# Reading an antibody interface on biotin carboxyl carrier protein

The surface covered here is a patch of short strands and adjoining loops on the biotin carboxyl carrier protein of acetyl-CoA carboxylase, from Pseudomonadota. It mixes hydrophobic side chains with charged and polar ones, and the binder is an antibody Fv. All structures and binding outcomes below come from computation, and none has been measured.

Target sequence: MSPLPGTFYRKPSPDSENFKNDGDSVEIDDVVGLAEVMKSFHEIKSTVSGGKIQFLIEDGDAIMPGQVIAEVE

Starting design: VH: QVQLVESGGVVVQPGGSLRLSCAASGFTFSDASMHWVRQAPGKGLEWVSLISQSGAMKHYSDSVKGRFTISRDNSKNSLYLQMNSLRTEDTALYYCAKDYLSIYYGSFIDAWGQGTLVTVSS VL: QSVLTQPPSASGTPGQRVTISCSGSSAIIDEYGINWYQHLPGTAPKLLIYSDNKRASGVPDRFSGSKSGTSASLAISGLQSEDEADYYCAATGDYGRKVFGGGTKLTVL

Here is the predicted structure of the unmutated complex.
Amino acid sequence: MSPLPGTFYRKPSPDSENFKNDGDSVEIDDVVGLAEVMKSFHEIKSTVSGGKIQFLIEDGDAIMPGQVIAEVE
Amino acid sequence: QVQLVESGGVVVQPGGSLRLSCAASGFTFSDASMHWVRQAPGKGLEWVSLISQSGAMKHYSDSVKGRFTISRDNSKNSLYLQMNSLRTEDTALYYCAKDYLSIYYGSFIDAWGQGTLVTVSS
Amino acid sequence: QSVLTQPPSASGTPGQRVTISCSGSSAIIDEYGINWYQHLPGTAPKLLIYSDNKRASGVPDRFSGSKSGTSASLAISGLQSEDEADYYCAATGDYGRKVFGGGTKLTVL
């Protein structure tokens, strides 16, 4: 569920932990990743509460607007 | 319209600690990434740190990494810089700066405060 | 890590055109948007140019930016005494980190 095109990142820096791992619980507005567009870095936040996140793409993958990046179950 | 007002700069001894604050107004603070930038006497501008919109991402220049901590309180429209293990080379005017994030024009600082002076001296 | 390099000083007389260069690696200059700031000591820095060549609101059109290859330039035409200031080029890198040039002190003779 990406609102932006660009490059997806699961972590705040190359040597840090992911914002969320597969199976983690999410709340509305939890940051789950970053979208890089034109060297601007935008937080990608959960739009749902409850359930567990499962990512469908990898760190560093290209993304398009509307592309589903993760599912919450 | 946009205003950034820094405070907390004082004279401290080497090895000391200090916390800077920045009060923001005139924009939606929680939508903006924020920066600290400093200028030592007789020197140019040096980027110090950034914090993303919610605070989920923080980055530091190598010169301050491990000693400084950036934080924000979006309910108070406030940005902070906790400075520990201060050195004489940390003496500078510290600016609070607002990032403009655009998918069309990129990211750049578009507003600055007037700065708060930190002097690290015996 | 790449550094943006500016001449430490520049000068001109009123009415002339002055350019201030900003050089760095081709990766920084080609890939990143270059911004320019005017800094009058005792005041906050002011954005002049963003995205290489776009003027910030309220900036006179005698200020212009350009870039090519390994260099970016700020040009000031019709130089005025109030243009005497420090000028910085800057870029945004990975994760939104900023890089500043060393600054150029412009003197209006």

Numbering runs sequentially along each chain rather than following an antibody scheme. Binder residues are marked VH or VL, and unmarked residues belong to the target. Each candidate is made from, and compared with, the current lead, which is initially the starting design.

## CDR-H3 beside the target strand

Q: What does VH Ile103Glu do in CDR-H3?

A: Predicted binding is essentially unchanged, and the starting design remains the lead. Both side chains rest against Val37. Glutamate's methylene groups may supply enough nonpolar surface to stand in for isoleucine.

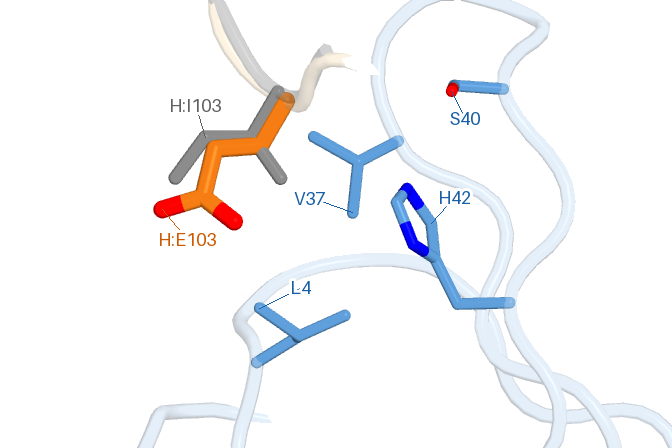
VH Ile103Glu near Val37 and His42, with the old side chain gray, the new one orange and target residues blue. Each close-up shows one of several predicted models, with close polar atoms joined by dashes; the discussion ignores those that don't recur across predictions.

Q: How does VH Leu101Gly, in the same loop, fare?

A: It is predicted to bind more weakly and is dropped. Leucine only grazes Ser40, Phe41 and His42, yet with glycine the complex cannot be placed reliably. Such light contacts do not explain the loss, though added loop flexibility might.

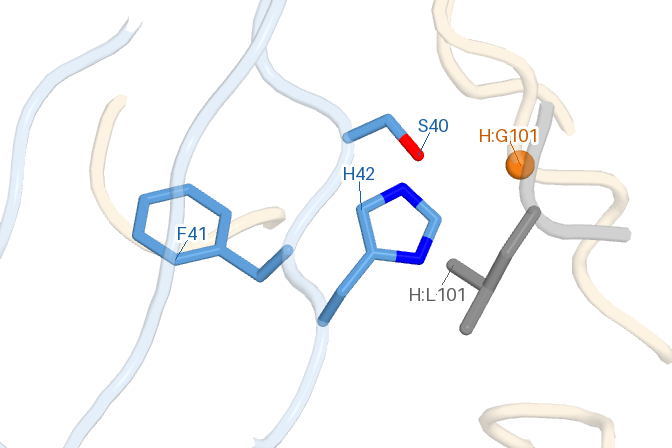
VH Leu101Gly with target Ser40, Phe41 and His42.

## CDR-L3 and its neighbors

Q: What follows from combining VH Ser52Val, VH Ile103Ser, VL Thr92Ala and VL Tyr95Ala?

A: Predicted binding is reduced, so the lead stands. In the lead, VH Ser52 hydrogen-bonds to Glu43, VH Ile103 meets Val37, VL Thr92 brushes Lys39, and VL Tyr95 lies against Pro12, Ser13, Pro14, Leu34 and Phe41. The candidate has no dependable binding position, and the blame cannot be assigned to one substitution.

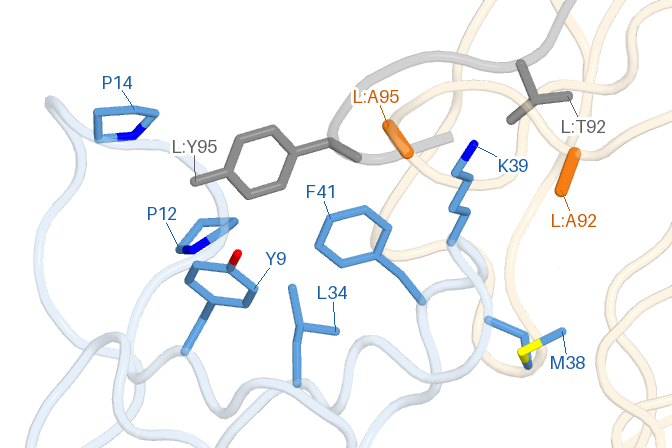
VL Tyr95Ala and VL Thr92Ala with target Pro12, Pro14, Leu34, Lys39 and Phe41.

Q: What about VL Tyr95Val alone?

A: This candidate is predicted to bind worse and is not kept. Its placement on the target is again uncertain. A short, branched valine probably cannot span the largely nonpolar surface that the tyrosine ring covers between the proline loop and Phe41.

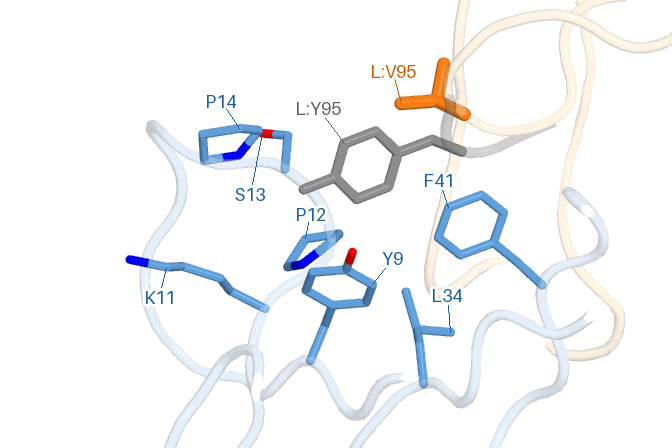
VL Tyr95Val with target Pro12, Ser13, Pro14, Leu34 and Phe41.

Q: How do VH His59Lys, VH Ile103Glu, VL Ala56Pro and VL Gly96Glu perform together?

A: Predicted binding is improved, and all four enter the new lead. VH Lys59 keeps histidine's hydrogen bond to the Pro12 backbone and adds one to Ser13. Where glycine scarcely reached Phe41, VL Glu96 presses against Ser40 and Phe41 and hydrogen-bonds to the Phe41 backbone. VH Glu103 stays on Val37, and VL position 56 makes no stable contact in either form.

Elsewhere, VH Gln53 and VH Ala56 gain hydrogen bonds to the Phe41 backbone and Glu43, respectively. VL Asp94 loses its salt bridge to Lys39, and VL Tyr95 leaves Leu34. The added polar contacts plausibly help, but the credit belongs to the set.

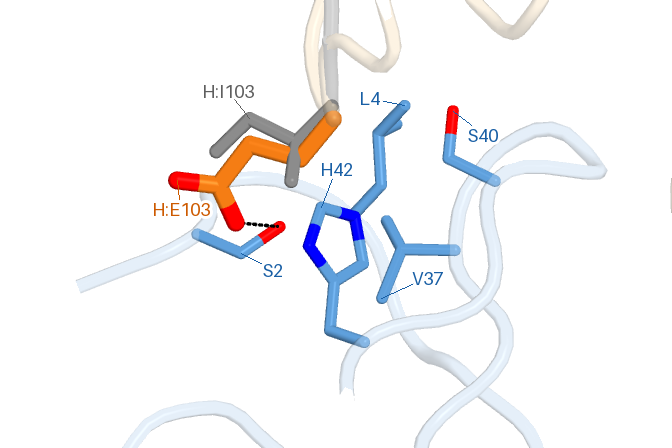
VH Ile103Glu with target Leu4, Val37, Ser40 and His42.

## The rim around Lys39 and Ser40

Q: What is the effect of VL Asp30Arg, VL Tyr32Phe and VL Tyr95Ile?

A: Together they are predicted to diminish binding sharply, and they are discarded. In the current lead, VL Asp30 forms a salt bridge with Lys39, VL Tyr32 covers Met38 and Lys39, and VL Tyr95 touches Pro14 and Phe41. No reliable arrangement emerges for the candidate. Putting a positive charge near lysine and removing the ring at VL 95 are both plausible causes.

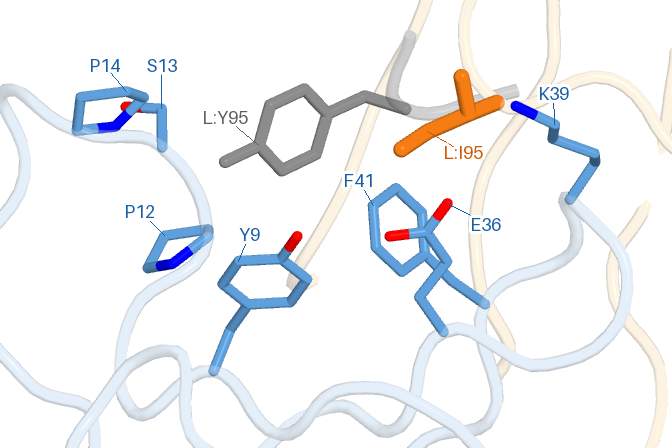
VL Tyr95Ile with target Pro12, Pro14, Lys39 and Phe41.

Q: Where does VH Ser107Ala, in CDR-H3, leave the design?

A: Predicted binding is reduced, and serine stays. Alanine retains the contact with Ser40 and even adds a hydrogen bond through its own backbone. However, VL Asp30 and VL Thr92 lose their polar links to Lys39, and VL Tyr32 leaves Met38. A returning salt bridge from VL Asp94 to Lys39 apparently does not compensate.

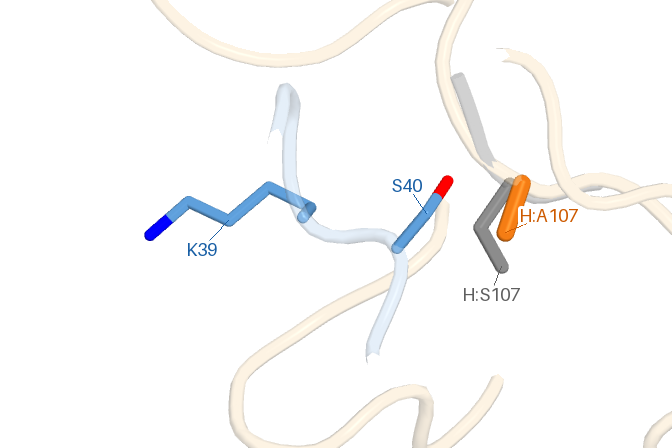
VH Ser107Ala with target Lys39 and Ser40.

Q: What does VH Leu101Gly do on the current lead?

A: This time predicted binding is about the same, and the lead is retained. Leucine's packing against Ser40 and His42 fades to a light touch, while VH Glu103 gains contact with His42. That neighbor, absent from the starting design, may cover part of the loss.

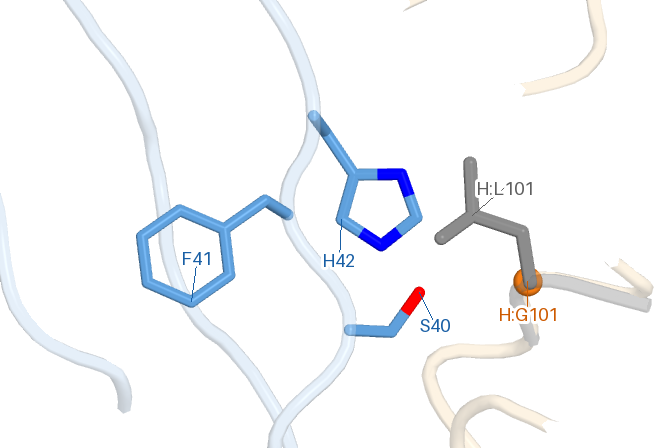
VH Leu101Gly beside target Ser40, Phe41 and His42.

Q: How does the set VH Tyr104Leu, VH Gly106Tyr, VL Tyr32Ser and VL Glu96Asp compare?

A: It is predicted to bind more weakly and is set aside. VH position 104 only skims Met38 either way, while VH Tyr106 now leans on it. VL Ser32 keeps Met38 but loses Lys39. VL Asp96 preserves glutamate's contacts and adds a hydrogen bond to Ser40.

The binder also shifts, bringing CDR-H3 onto Leu4 and Pro5. VH Gln53 loses its bond to the Phe41 backbone, and VH Ala56 its packing on Val31 and Glu43. The new contacts seem a poor exchange, though no single substitution is isolated.

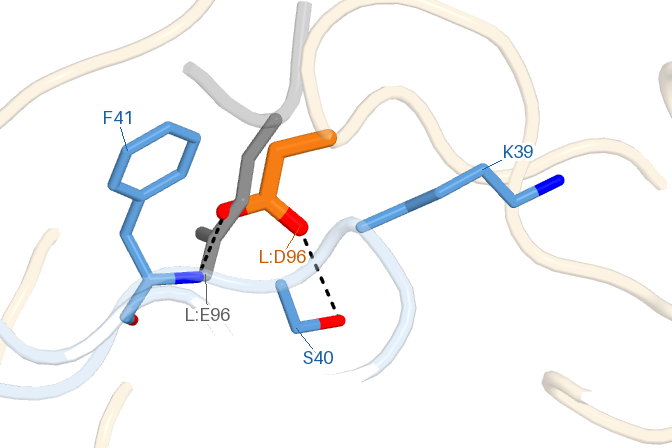
VL Glu96Asp with target Lys39, Ser40 and Phe41.

## CDR-H2 and CDR-L1

Q: What happens with VH Ser52Ile, in CDR-H2?

A: It is predicted to bind more tightly and becomes the lead. Isoleucine gives up serine's hydrogen bond to Glu43 but still packs against that residue, and the backbone of VH Gly55 gains a bond to it. VH Leu101 loses contact with His42, and VL Tyr95 with Pro14. Nonpolar bulk may suit this spot because the surrounding loop can satisfy the glutamate. The earlier valine here came with other substitutions, so it offers no clean comparison.

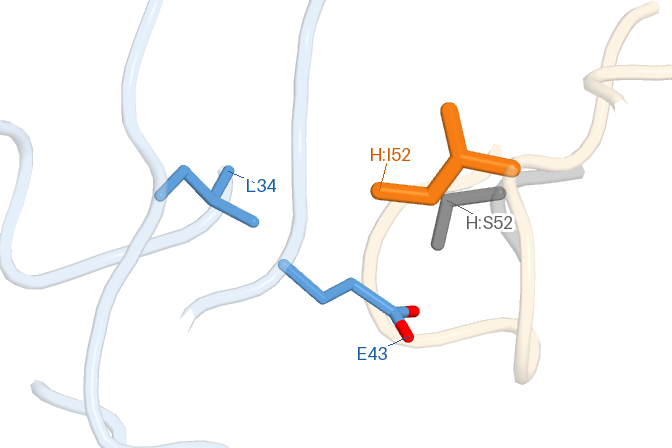
VH Ser52Ile with target Leu34 and Glu43.

Q: And VH Gly55Val, further along that loop?

A: Predicted binding is greatly reduced, so glycine stays. The lead bonds to Glu43 through this residue's backbone, whereas the valine variant cannot be positioned with confidence. Glycine can adopt backbone angles that other residues resist, which this turn may require.

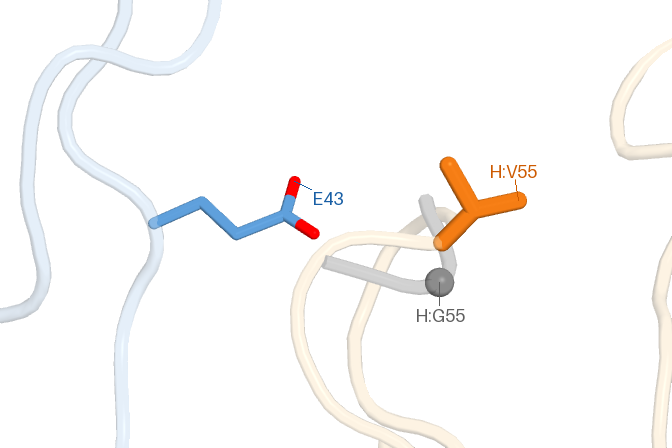
VH Gly55Val with target Glu43.

Q: What results from VL Tyr32Ile, in CDR-L1?

A: The candidate is predicted to bind worse and is not adopted. Isoleucine holds Met38 but loses Lys39, as do VL Asp30 and VL Thr92. Renewed contacts from VL Asp94 to Lys39 and from VH Leu101 to His42 appear insufficient. The tyrosine may brace the lysine for its other partners.

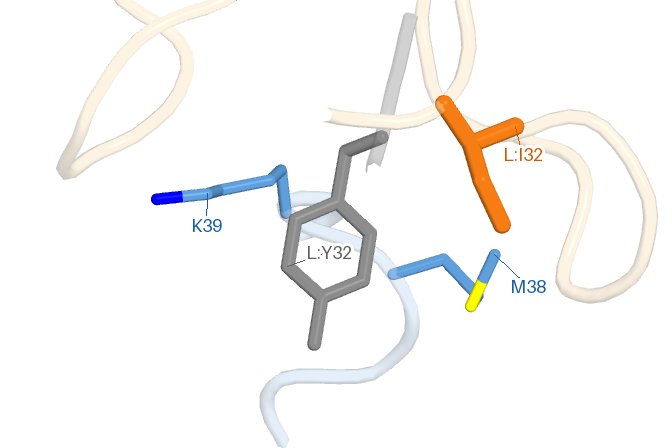
VL Tyr32Ile with target Met38 and Lys39.

Q: How does VH Gly55Tyr fare?

A: It is predicted to bind far more weakly, leaving the lead as it is. The backbone bond to Glu43 disappears, and tyrosine finds no lasting contact. Packing is also lost between VH Gln53 and Glu43, VH Met57 and Pro12, and VH Glu103 and Val37. With both branched and aromatic replacements faring badly, the turn probably depends on glycine's shape.

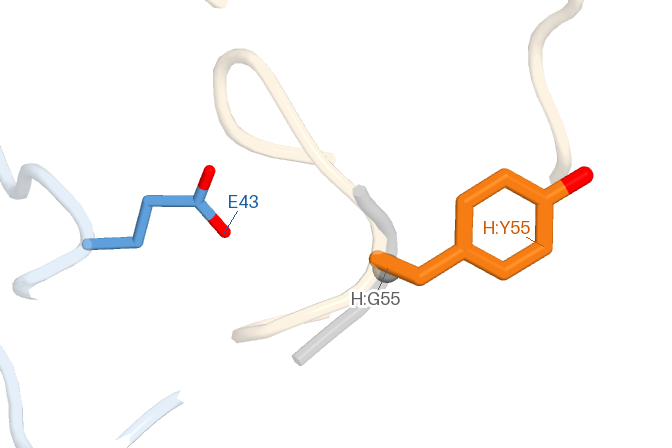
VH Gly55Tyr with target Glu43.

## Along CDR-H3

Q: What does VH Ser102Arg do?

A: It is predicted to boost binding and is carried into the lead. Serine's backbone hydrogen bond to Ser40 is lost, and arginine makes no steady contact. VH Ser107 gains Lys39, while VH Leu101 leaves Ser40 and VH Glu103 leaves Val37. These contacts do not account for the gain.

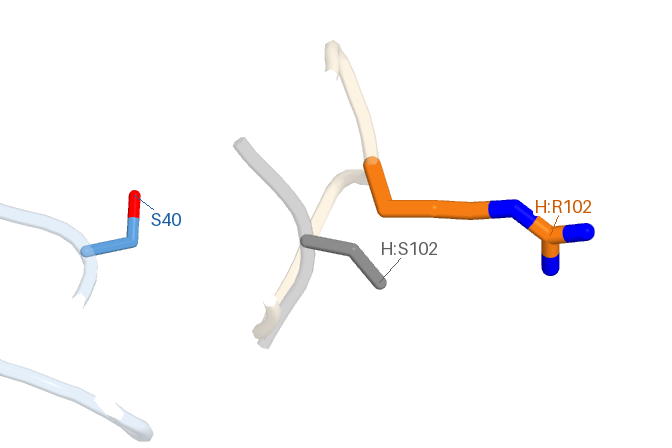
VH Ser102Arg with target Ser40.

Q: What comes of VH Leu101Gly, VH Arg102Ser and VH Ser107Ala together?

A: Predicted binding is improved, and this candidate takes the lead. VH positions 101 and 102 had no stable contacts. Now glycine lightly touches Ser40 and His42, and the restored serine brushes Val37, Met38 and Ser40. VH Ala107 keeps Ser40 but releases Lys39, and VH Glu103 settles against Val37 and His42.

Smaller side chains may let the loop fit better as a whole. Neither the glycine nor the alanine helped alone in earlier leads, so their value appears to depend on context.

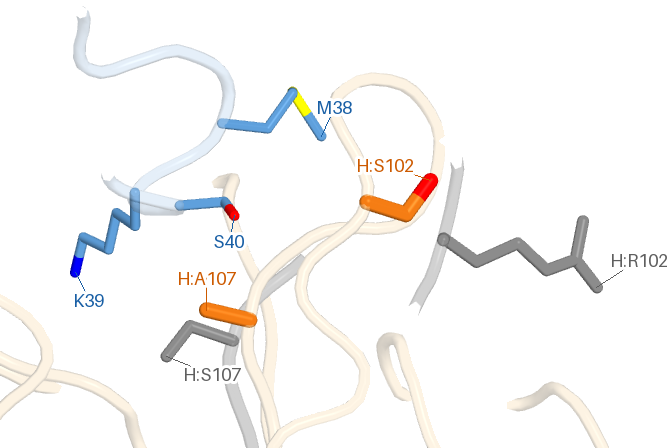
VH Ser107Ala and VH Arg102Ser with target Met38, Lys39 and Ser40.

## What this target wants from a binder

That last candidate is the best overall. It has a confidently modelled interface and is predicted to bind far better than the starting design. It carries VH Ser52Ile, His59Lys, Leu101Gly, Ile103Glu and Ser107Ala, with VL Ala56Pro and Gly96Glu.

Final design: VH: QVQLVESGGVVVQPGGSLRLSCAASGFTFSDASMHWVRQAPGKGLEWVSLIIQSGAMKKYSDSVKGRFTISRDNSKNSLYLQMNSLRTEDTALYYCAKDYGSEYYGAFIDAWGQGTLVTVSS VL: QSVLTQPPSASGTPGQRVTISCSGSSAIIDEYGINWYQHLPGTAPKLLIYSDNKRPSGVPDRFSGSKSGTSASLAISGLQSEDEADYYCAATGDYERKVFGGGTKLTVL

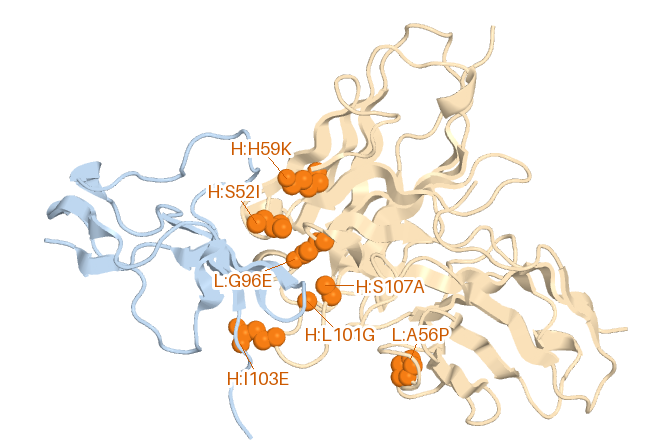
The final complex, with the target pale blue, the binder pale orange and side chains that differ from the start as orange spheres.

The predictions favor a CDR-H2 that surrounds Glu43, with isoleucine packing at VH 52 and hydrogen bonds from VH Ser54, Gly55 and Ala56. Nonpolar VH Ala56 and Met57 cover Phe19, Val31, Pro12, Leu34 and Phe41.

On the light chain, they favor tyrosine at VL 95 against Pro14 and Phe41, and tyrosine at VL 32 against Met38 and Lys39. Acidic VL Asp30 and the VL Thr92 backbone complete the hold on Lys39. Long polar side chains at VH 59 and VL 96 reach exposed target backbone, although their benefit is seen only within a group. In CDR-H3, the favored combination has small residues at VH 101, 102 and 107, with VH Glu103 against Val37 and His42.

The predictions argue against bulk at VH 55, small aliphatic replacements for either light-chain tyrosine, and changes that detach VL Asp30 and Thr92 from Lys39. They also caution against assuming that a CDR-H3 substitution behaves the same way once its neighbors change.